The target is an acyltransferase from Actinomycetes, or possibly one domain of it. The site considered here consists mostly of loops, bordered by short stretches of strand, and the binder is a nanobody.

Target sequence: MSVQYARCIEVGRGFYLGDRSRVLALSLDGIRIGDRVTIRENAWIQCASSPYNPGQSLSIGEGTYIGPYSVIGVGGPIEIGPRCQFGAGVTLIAENHDVTEAGVSASEVTRRGISIGSGTWIGHRATVLDGVTLGSNCVVGAGAVVTKSFPDGSTLVGVPARRIDRGATDGV

Starting nanobody: QVQLQESGGGLVQAGGSLRLSCAASGNISSFFMLGWYRQAPGKEREFVAGIVYDDPLYADSVKGRFTISRDNAKNTVYLQMNSLKPEDTAVYYCAALEGVGTERYWGQGTQVTVSS

Predicted structure:
Amino acid sequence: MSVQYARCIEVGRGFYLGDRSRVLALSLDGIRIGDRVTIRENAWIQCASSPYNPGQSLSIGEGTYIGPYSVIGVGGPIEIGPRCQFGAGVTLIAENHDVTEAGVSASEVTRRGISIGSGTWIGHRATVLDGVTLGSNCVVGAGAVVTKSFPDGSTLVGVPARRIDRGATDGV
Amino acid sequence: QVQLQESGGGLVQAGGSLRLSCAASGNISSFFMLGWYRQAPGKEREFVAGIVYDDPLYADSVKGRFTISRDNAKNTVYLQMNSLKPEDTAVYYCAALEGVGTERYWGQGTQVTVSS
Repeated sequence: MSVQYARCIEVGRGFYLGDRSRVLALSLDGIRIGDRVTIRENAWIQCASSPYNPGQSLSIGEGTYIGPYSVIGVGGPIEIGPRCQFGAGVTLIAENHDVTEAGVSASEVTRRGISIGSGTWIGHRATVLDGVTLGSNCVVGAGAVVTKSFPDGSTLVGVPARRIDRGATDGV
Repeated sequence: QVQLQESGGGLVQAGGSLRLSCAASGNISSFFMLGWYRQAPGKEREFVAGIVYDDPLYADSVKGRFTISRDNAKNTVYLQMNSLKPEDTAVYYCAALEGVGTERYWGQGTQVTVSS
């Protein structure tokens, strides 16, 4: 595993960082990791897209489990509540570029951040995009792409993700 | 409690230069982050430049034009702003963070206006 700028990281007791994970911790407010957080193998945490473009901050609440091959791209602040569970290959990207008639703008970047409430479960290979606030105790189906915010207790599926009634039987 | 006071703002023509200063009441040599944010009317406050421990960092929009530095003996942080553009017009705020996860302190702000 590789940890760059480890001085920017404050960790609680029992933190596990799996083999071959990469952390670039350079950020304006640092990285705070609670007690008994698990980040599995081959994770990629990037708080700066380059040495000259730092992200704001990352916080991960106590007891949260992040599956292998997960990607956390910090532009705006990312706040993950306690006791969340992420499947393998989950992607959080708190940065977005504008697309205009002239193409992708390098200077028009949004960094609103991502917030995930406590106890939320995020299925394998799901993606959460910049500006999203998910409440507590949400369930995000495998492969879903969450592009907007949802309140506590939401069950989300699809691309783009939509809230469904728990009575639905479509394989979430 | 850390108090921060900015100075050096003003009106300048495009292409000109200004140097902002931020005097701190505490010992800045041990701070996690010292830097500058700015807020243009109708926009959110955005990062401009900062020193995280000993590493200077810059927003893409100011890289190559602005230089951050500090003088620990004077407890002062500087922002040298060169090649100013009208889009640099904003209130500039000094910011400090004593440690990871601690409260961020802000100055009162200083106005920078860049005319074309």

All structures and effects on binding are computed, not measured. Numbering runs sequentially along each chain and follows no antibody scheme.

At the start, the binder's CDR1 and CDR3 loops meet the target around C8, D29 and G30. CDR2 lies against target R7, L26 and P54, while the framework touches target L28 and Y52.

## Variant 1: positions 32 and 100

The replacements are F to Y at position 32 in CDR1 and V to M at position 100 in CDR3. F32 rests on target C8, D29 and G30, and V100 on C8, E10 and G30. The variant is predicted to associate far more readily than the starting design and becomes the running best.

Y32 adds hydrogen bonds to the target backbone at S27 and G30, and the longer M100 also reaches target I9 and R32. The new hydroxyl, the wider packing or both may be responsible.

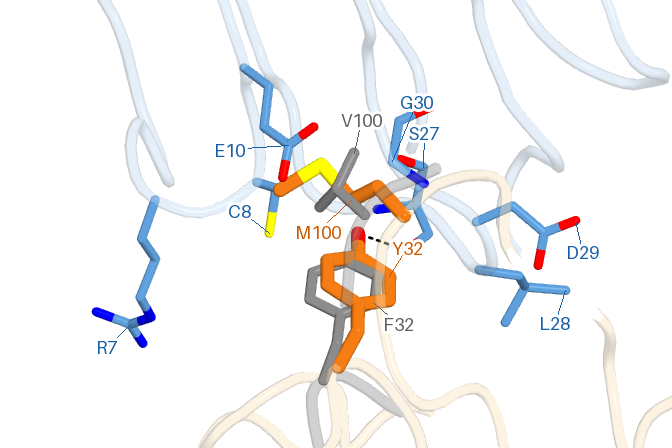
F to Y at position 32 and V to M at position 100 near target C8, S27 and G30, with old side chains gray, new ones orange and target residues blue. These views use one predicted model apiece and draw its polar contacts as dashes; the description keeps to bonds found in a majority of the models.

## Variant 2: position 32

Y to A at position 32 removes the ring lying on target C8, D29 and G30, along with its hydroxyl. Put simply, the binder is expected to stick far less tightly. No reliable complex emerges, probably because a methyl group supplies neither the packing nor the hydrogen bonds.

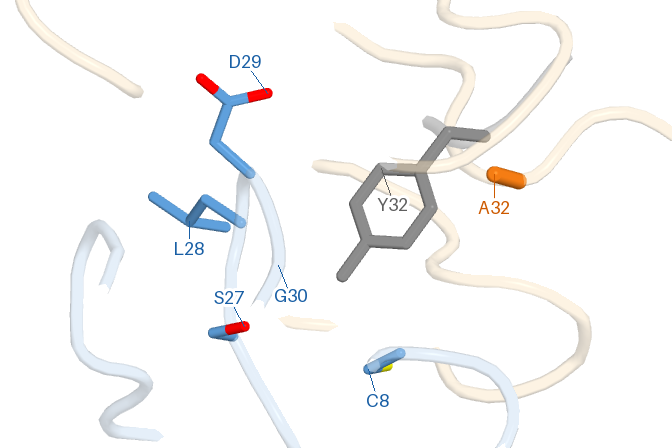
Y to A at position 32, beside target C8 and S27 through G30.

## Variant 3: position 32

Y to R at position 32 exchanges the same tyrosine for a long, charged side chain. Introducing it sharply lowers predicted affinity, and the binder's placement becomes uncertain. Arginine can donate hydrogen bonds, but presumably cannot reproduce the fit of a rigid ring tipped with a hydroxyl.

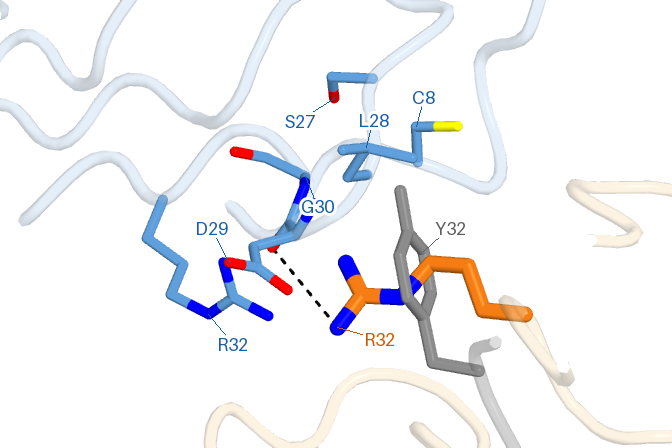
Y to R at position 32, beside target C8, S27, D29 and G30.

## Variant 4: positions 32 and 104

Y to L at position 32 comes with R to H at position 104 in CDR3. Y32 bonds to the target backbone, and R104 forms a salt bridge with target D29. Relative to the running best, the pair seems to strongly disfavor complex formation in the model. No dependable arrangement is found, and either lost polar interaction could be the cause.

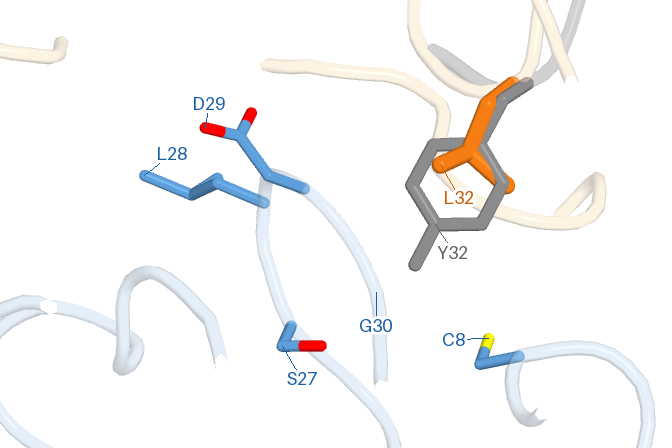
Y to L at position 32, overlaid on the earlier pose near target S27 through G30.

## Variant 5: position 104

Consider R to V at position 104, which gives up the salt bridge to target D29. Predicted binding stays about level, and the running best stands. The binder, however, sits differently, with V104 against target V139 and T155, so the result does not show that the bridge is dispensable at the original site.

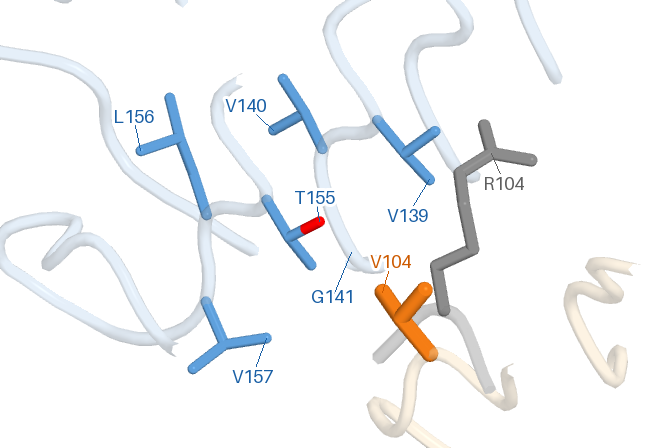
R to V at position 104 near target V139 and T155, with the old binder overlaid on the new pose.

## Variant 6: positions 55 and 104

D to E at position 55 in CDR2 accompanies R to H at position 104. D55 touches target Y5 and pairs with target R7, while R104 pairs with target D29. This variant is predicted to associate far less readily, with no credible pose. Histidine, short and mostly neutral, may be a poor partner for D29, but its effect is not isolated.

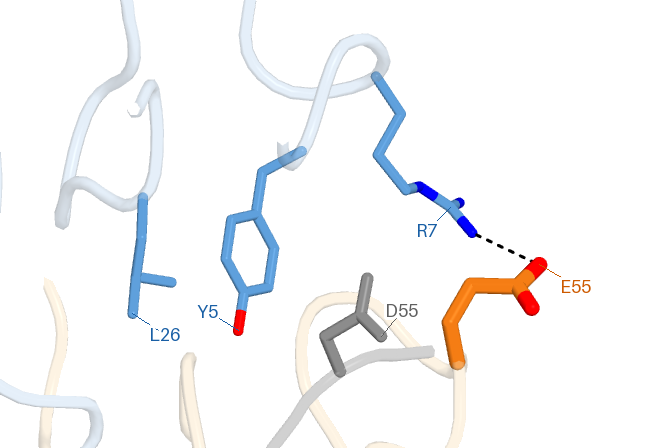
D to E at position 55, beside target Y5, R7 and L26.

## Variant 7: positions 32 and 97

Y to F at position 32 deletes the hydroxyl that bonds to target S27 and G30, and L to F at position 97 enlarges a CDR3 residue touching target D29. In short, the modelled binder sticks much less tightly and has no well-defined placement. Lost hydrogen bonds, crowding near D29 or both could explain this.

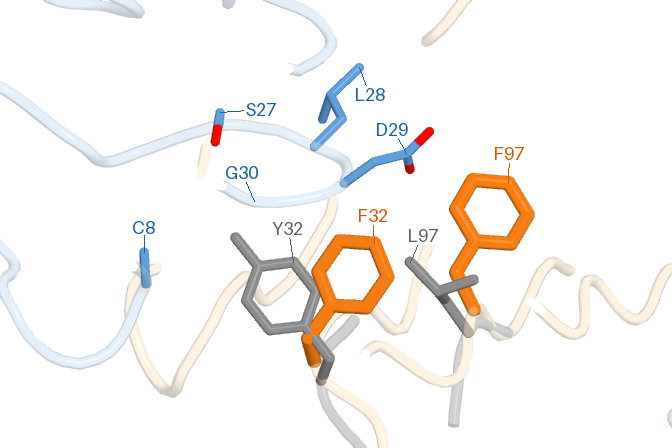
Y to F at position 32 and L to F at position 97, overlaid on the earlier pose near target S27, D29 and G30.

## Variant 8: positions 52 and 55

V to I at position 52 and D to I at position 55 both alter CDR2. V52 contacts target L26, and D55 contacts target Y5 and R7. Introducing them leaves computed affinity about the same, and neither is kept. Both isoleucines touch L26, and I55 retains Y5, so nonpolar contact may offset the lost salt bridge to R7.

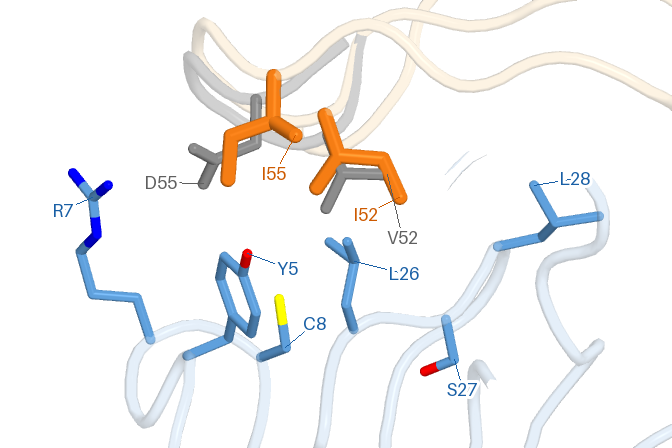
V to I at position 52 and D to I at position 55, beside target Y5, R7 and L26.

## Variant 9: positions 33 and 55

M to F at position 33 in CDR1 joins D to E at position 55. M33 only grazes target L28, while D55 meets target Y5 and R7. Relative to the running best, the pair is predicted to favor complex formation, and both replacements are carried forward.

F33 now rests against L28, and E55 lies along target Y5 and L26 without the salt bridge. Fuller coverage of these hydrophobic residues plausibly helps, though the credit cannot be divided.

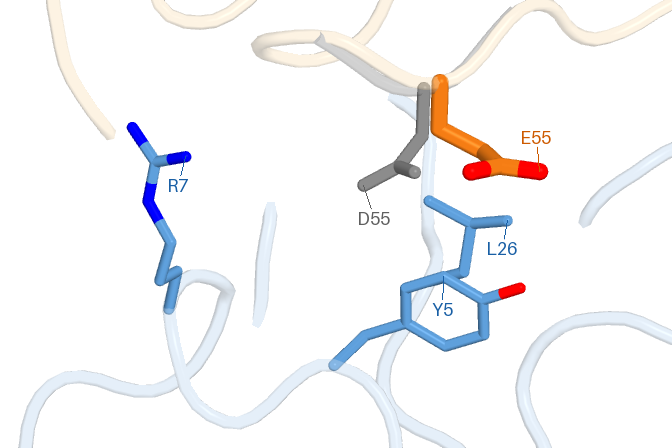
D to E at position 55, with target Y5, R7 and L26.

## Variant 10: position 53

Consider Y to R at position 53, where the CDR2 tyrosine leans on target R7. It improves predicted binding and gives the new running best.

R53 touches target R7 and C8, and hydrogen bonds link it to R7 through the backbone of each. Binder Y58 also gains contact with target Y52 and a backbone bond to N53. Neighboring arginines might be expected to repel, but the backbone bonding apparently outweighs that cost.

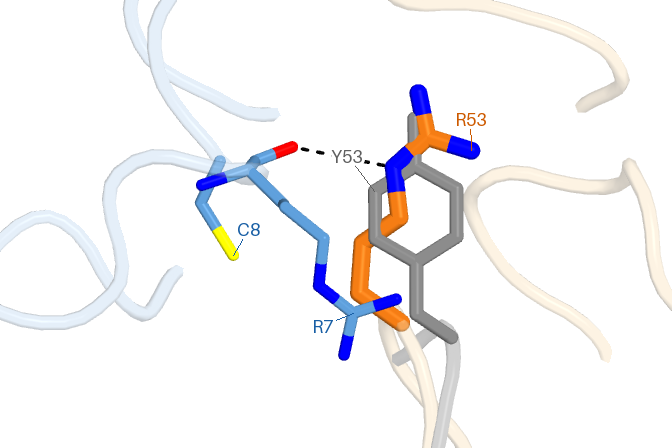
Y to R at position 53, beside target R7 and C8.

## Variant 11: position 57

L to G at position 57 removes a CDR2 side chain nestled among target L26, P51 and P54. The variant is expected to associate far less readily, and no convincing complex forms in the model. Glycine probably leaves this nonpolar patch uncovered and may loosen the loop.

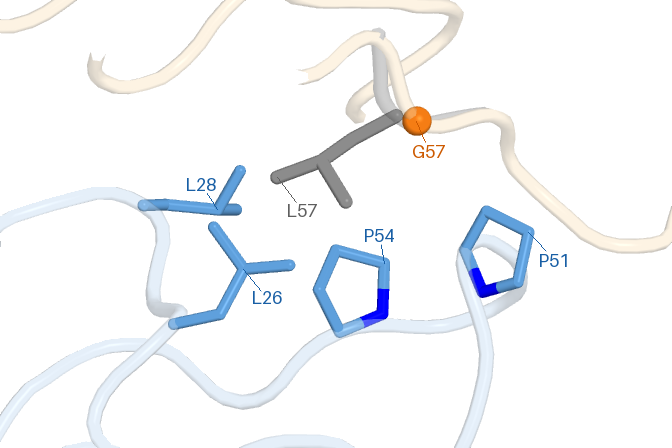
L to G at position 57, overlaid on the earlier pose near target L26, P51 and P54.

## Variant 12: positions 32 and 58

Y to E at position 32 is paired with Y to K at position 58 in CDR2. Y32 engages target C8 and S27 through G30, while Y58 touches target Y52 and bonds backbone to backbone with P51 and N53. Put simply, this binder is predicted to stick far less tightly, and its position is unresolved. Either lost ring could matter, and glutamate may also be repelled by target D29.

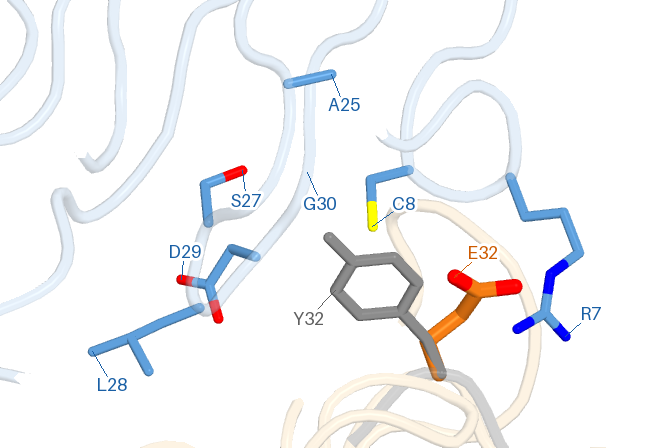
Y to E at position 32, overlaid on the earlier pose near target C8, S27 and D29.

## Variant 13: positions 53 and 100

R to Y at position 53 is combined with M to S at position 100. R53 bonds to target R7, and M100 spans target C8 through E10, G30 and R32. Introducing both greatly lowers computed affinity and leaves no trustworthy pose. Earlier designs dock with Y53, so suspicion falls on the small, polar serine, although the reversal probably costs something too.

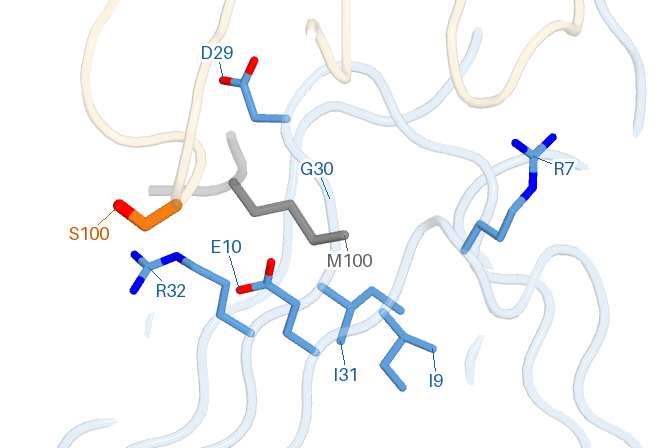
M to S at position 100, overlaid on the earlier pose near target I9, E10 and R32.

## Variant 14: positions 53 and 104

R to S at position 53 and R to I at position 104 remove the arginines that engage target R7 and D29, respectively. Against the running best, they seem to heavily disfavor the modelled complex. With no reliable structure to inspect, the loss of these long polar side chains is only a plausible explanation.

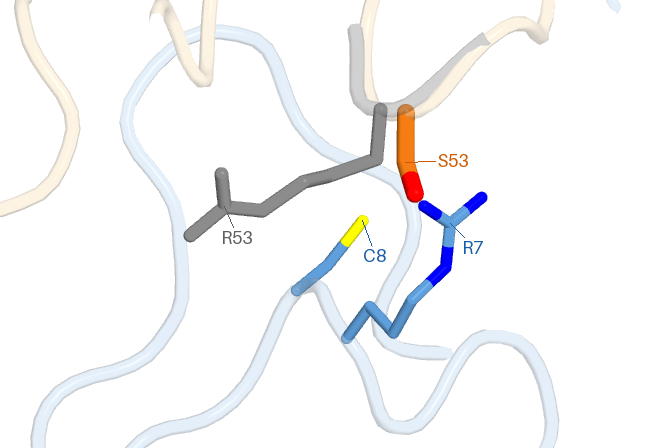
R to S at position 53, overlaid on the earlier pose near target R7 and C8.

## Variant 15: positions 54 and 104

Take D to L at position 54 in CDR2 with R to L at position 104, where the old residues form salt bridges to target R7 and D29, respectively. Predicted binding worsens greatly, and the binder finds no clear seat. Leucine can sustain neither bridge, which suggests that charge pairing matters on at least one side.

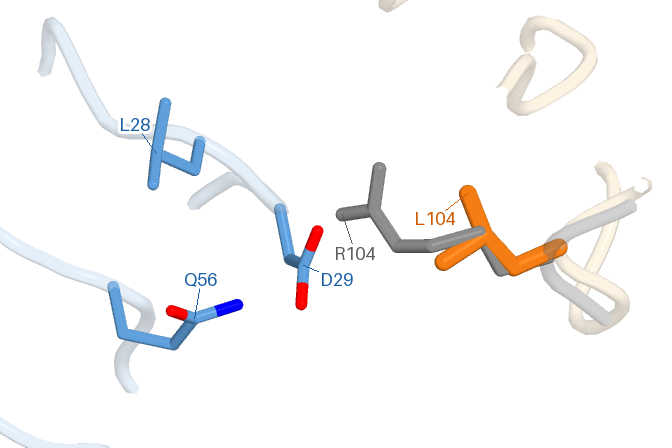
R to L at position 104, overlaid on the earlier pose near target L28, D29 and Q56.

## Variant 16: positions 100 and 104

M to V at position 100 shortens the residue lying across target C8 through E10, and R to Y at position 104 replaces the partner of target D29. The variant is predicted to associate about as readily as the running best and is not adopted.

V100 keeps target E10, G30 and R32 but loses C8 and I9. Y104 lies against D29 and hydrogen bonds to it, so a neutral donor may be able to stand in for the salt bridge.

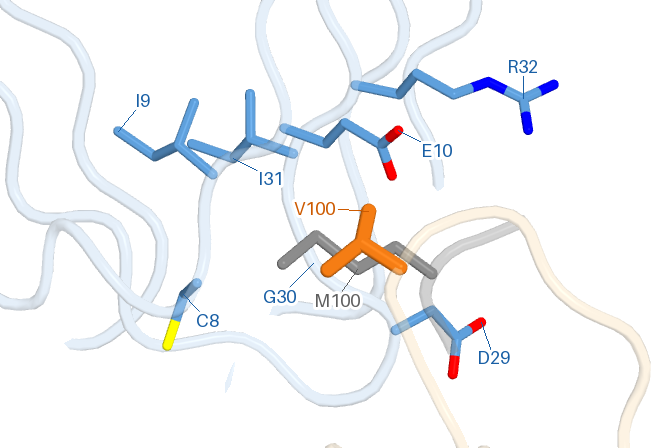
M to V at position 100, beside target E10, G30 and R32.

## Variant 17: position 101

G to V at position 101 adds a side chain where CDR3 just brushes target D29 and R32. Simply stated, the binder is expected to stick less tightly.

V101 gains a backbone bond to D29 and touches target G30 and R32, but neighboring contacts shift: M100 trades its packing on R32 for a hydrogen bond, R53 leaves target C8, and V52 moves from target L26 to L28. These rearrangements may cost more than the new contacts return.

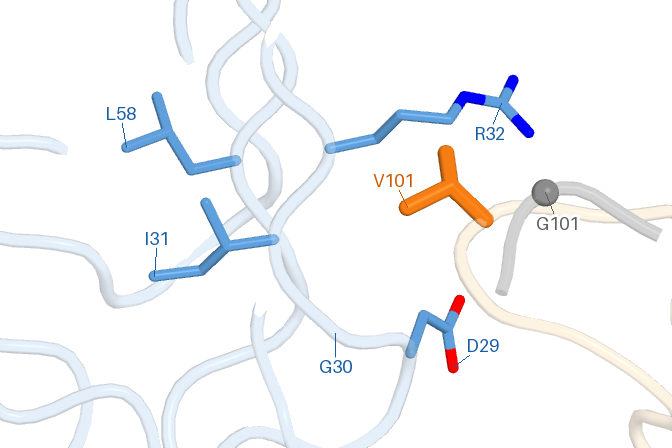
G to V at position 101, beside target D29, G30 and R32.

## Variant 18: positions 57 and 100

L to F at position 57 comes with M to S at position 100. L57 sits among target L26, P51 and P54, and M100 covers the strands at target I9, E10 and R32. Introducing the pair steeply lowers predicted affinity, leaving the geometry in doubt. The ring may be too bulky or the serine too small, and the variant cannot distinguish them.

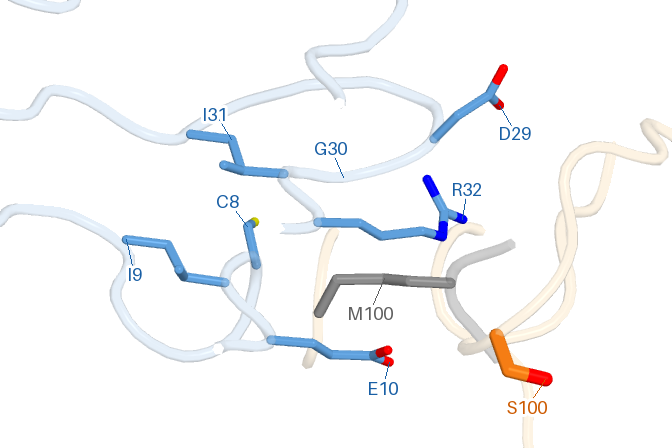
M to S at position 100, beside target I9, E10, G30 and R32.

## What the target asks of a binder

The overall best is variant 10, predicted to bind far better than the start through a confidently modelled interface. It carries F to Y at position 32, M to F at 33, Y to R at 53, D to E at 55 and V to M at 100.

Final sequence: QVQLQESGGGLVQAGGSLRLSCAASGNISSFYFLGWYRQAPGKEREFVAGIVRDEPLYADSVKGRFTISRDNAKNTVYLQMNSLKPEDTAVYYCAALEGMGTERYWGQGTQVTVSS

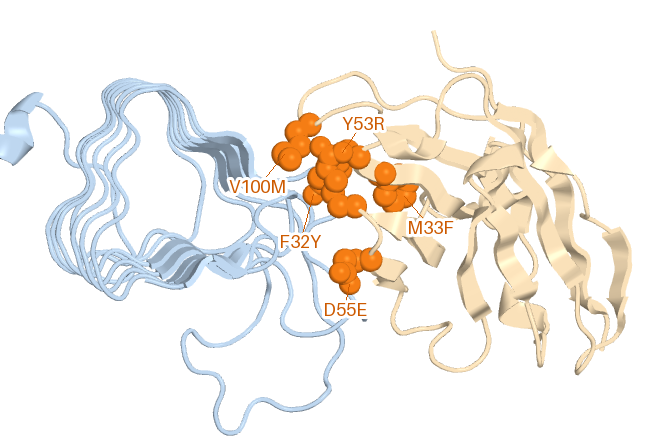
The whole final complex, with the target pale blue, the binder pale orange and side chains that differ from the start as orange spheres.

The predictions favor a binder that hydrogen bonds to the target's backbone while covering nearby nonpolar surface. The clearest evidence supports tyrosine at position 32 against the target's S27 to G30 loop, arginine at 53 against target R7 and C8, and leucine at 57 among target L26, P51 and P54.

Less direct evidence favors a hydrophobic methionine or valine at position 100, phenylalanine at 33 over target L28, and a side chain at 55 that reaches target Y5 and L26. It also favors an acid at 54 for target R7, and arginine or perhaps tyrosine at 104 for target D29.

The predictions argue against replacing binder Y32, stripping the side chain from 57 or putting valine in place of G101, and less firmly against serine at 100 or histidine at 104. A new contact is best judged together with those it displaces, and with a check that the binder still occupies the same site.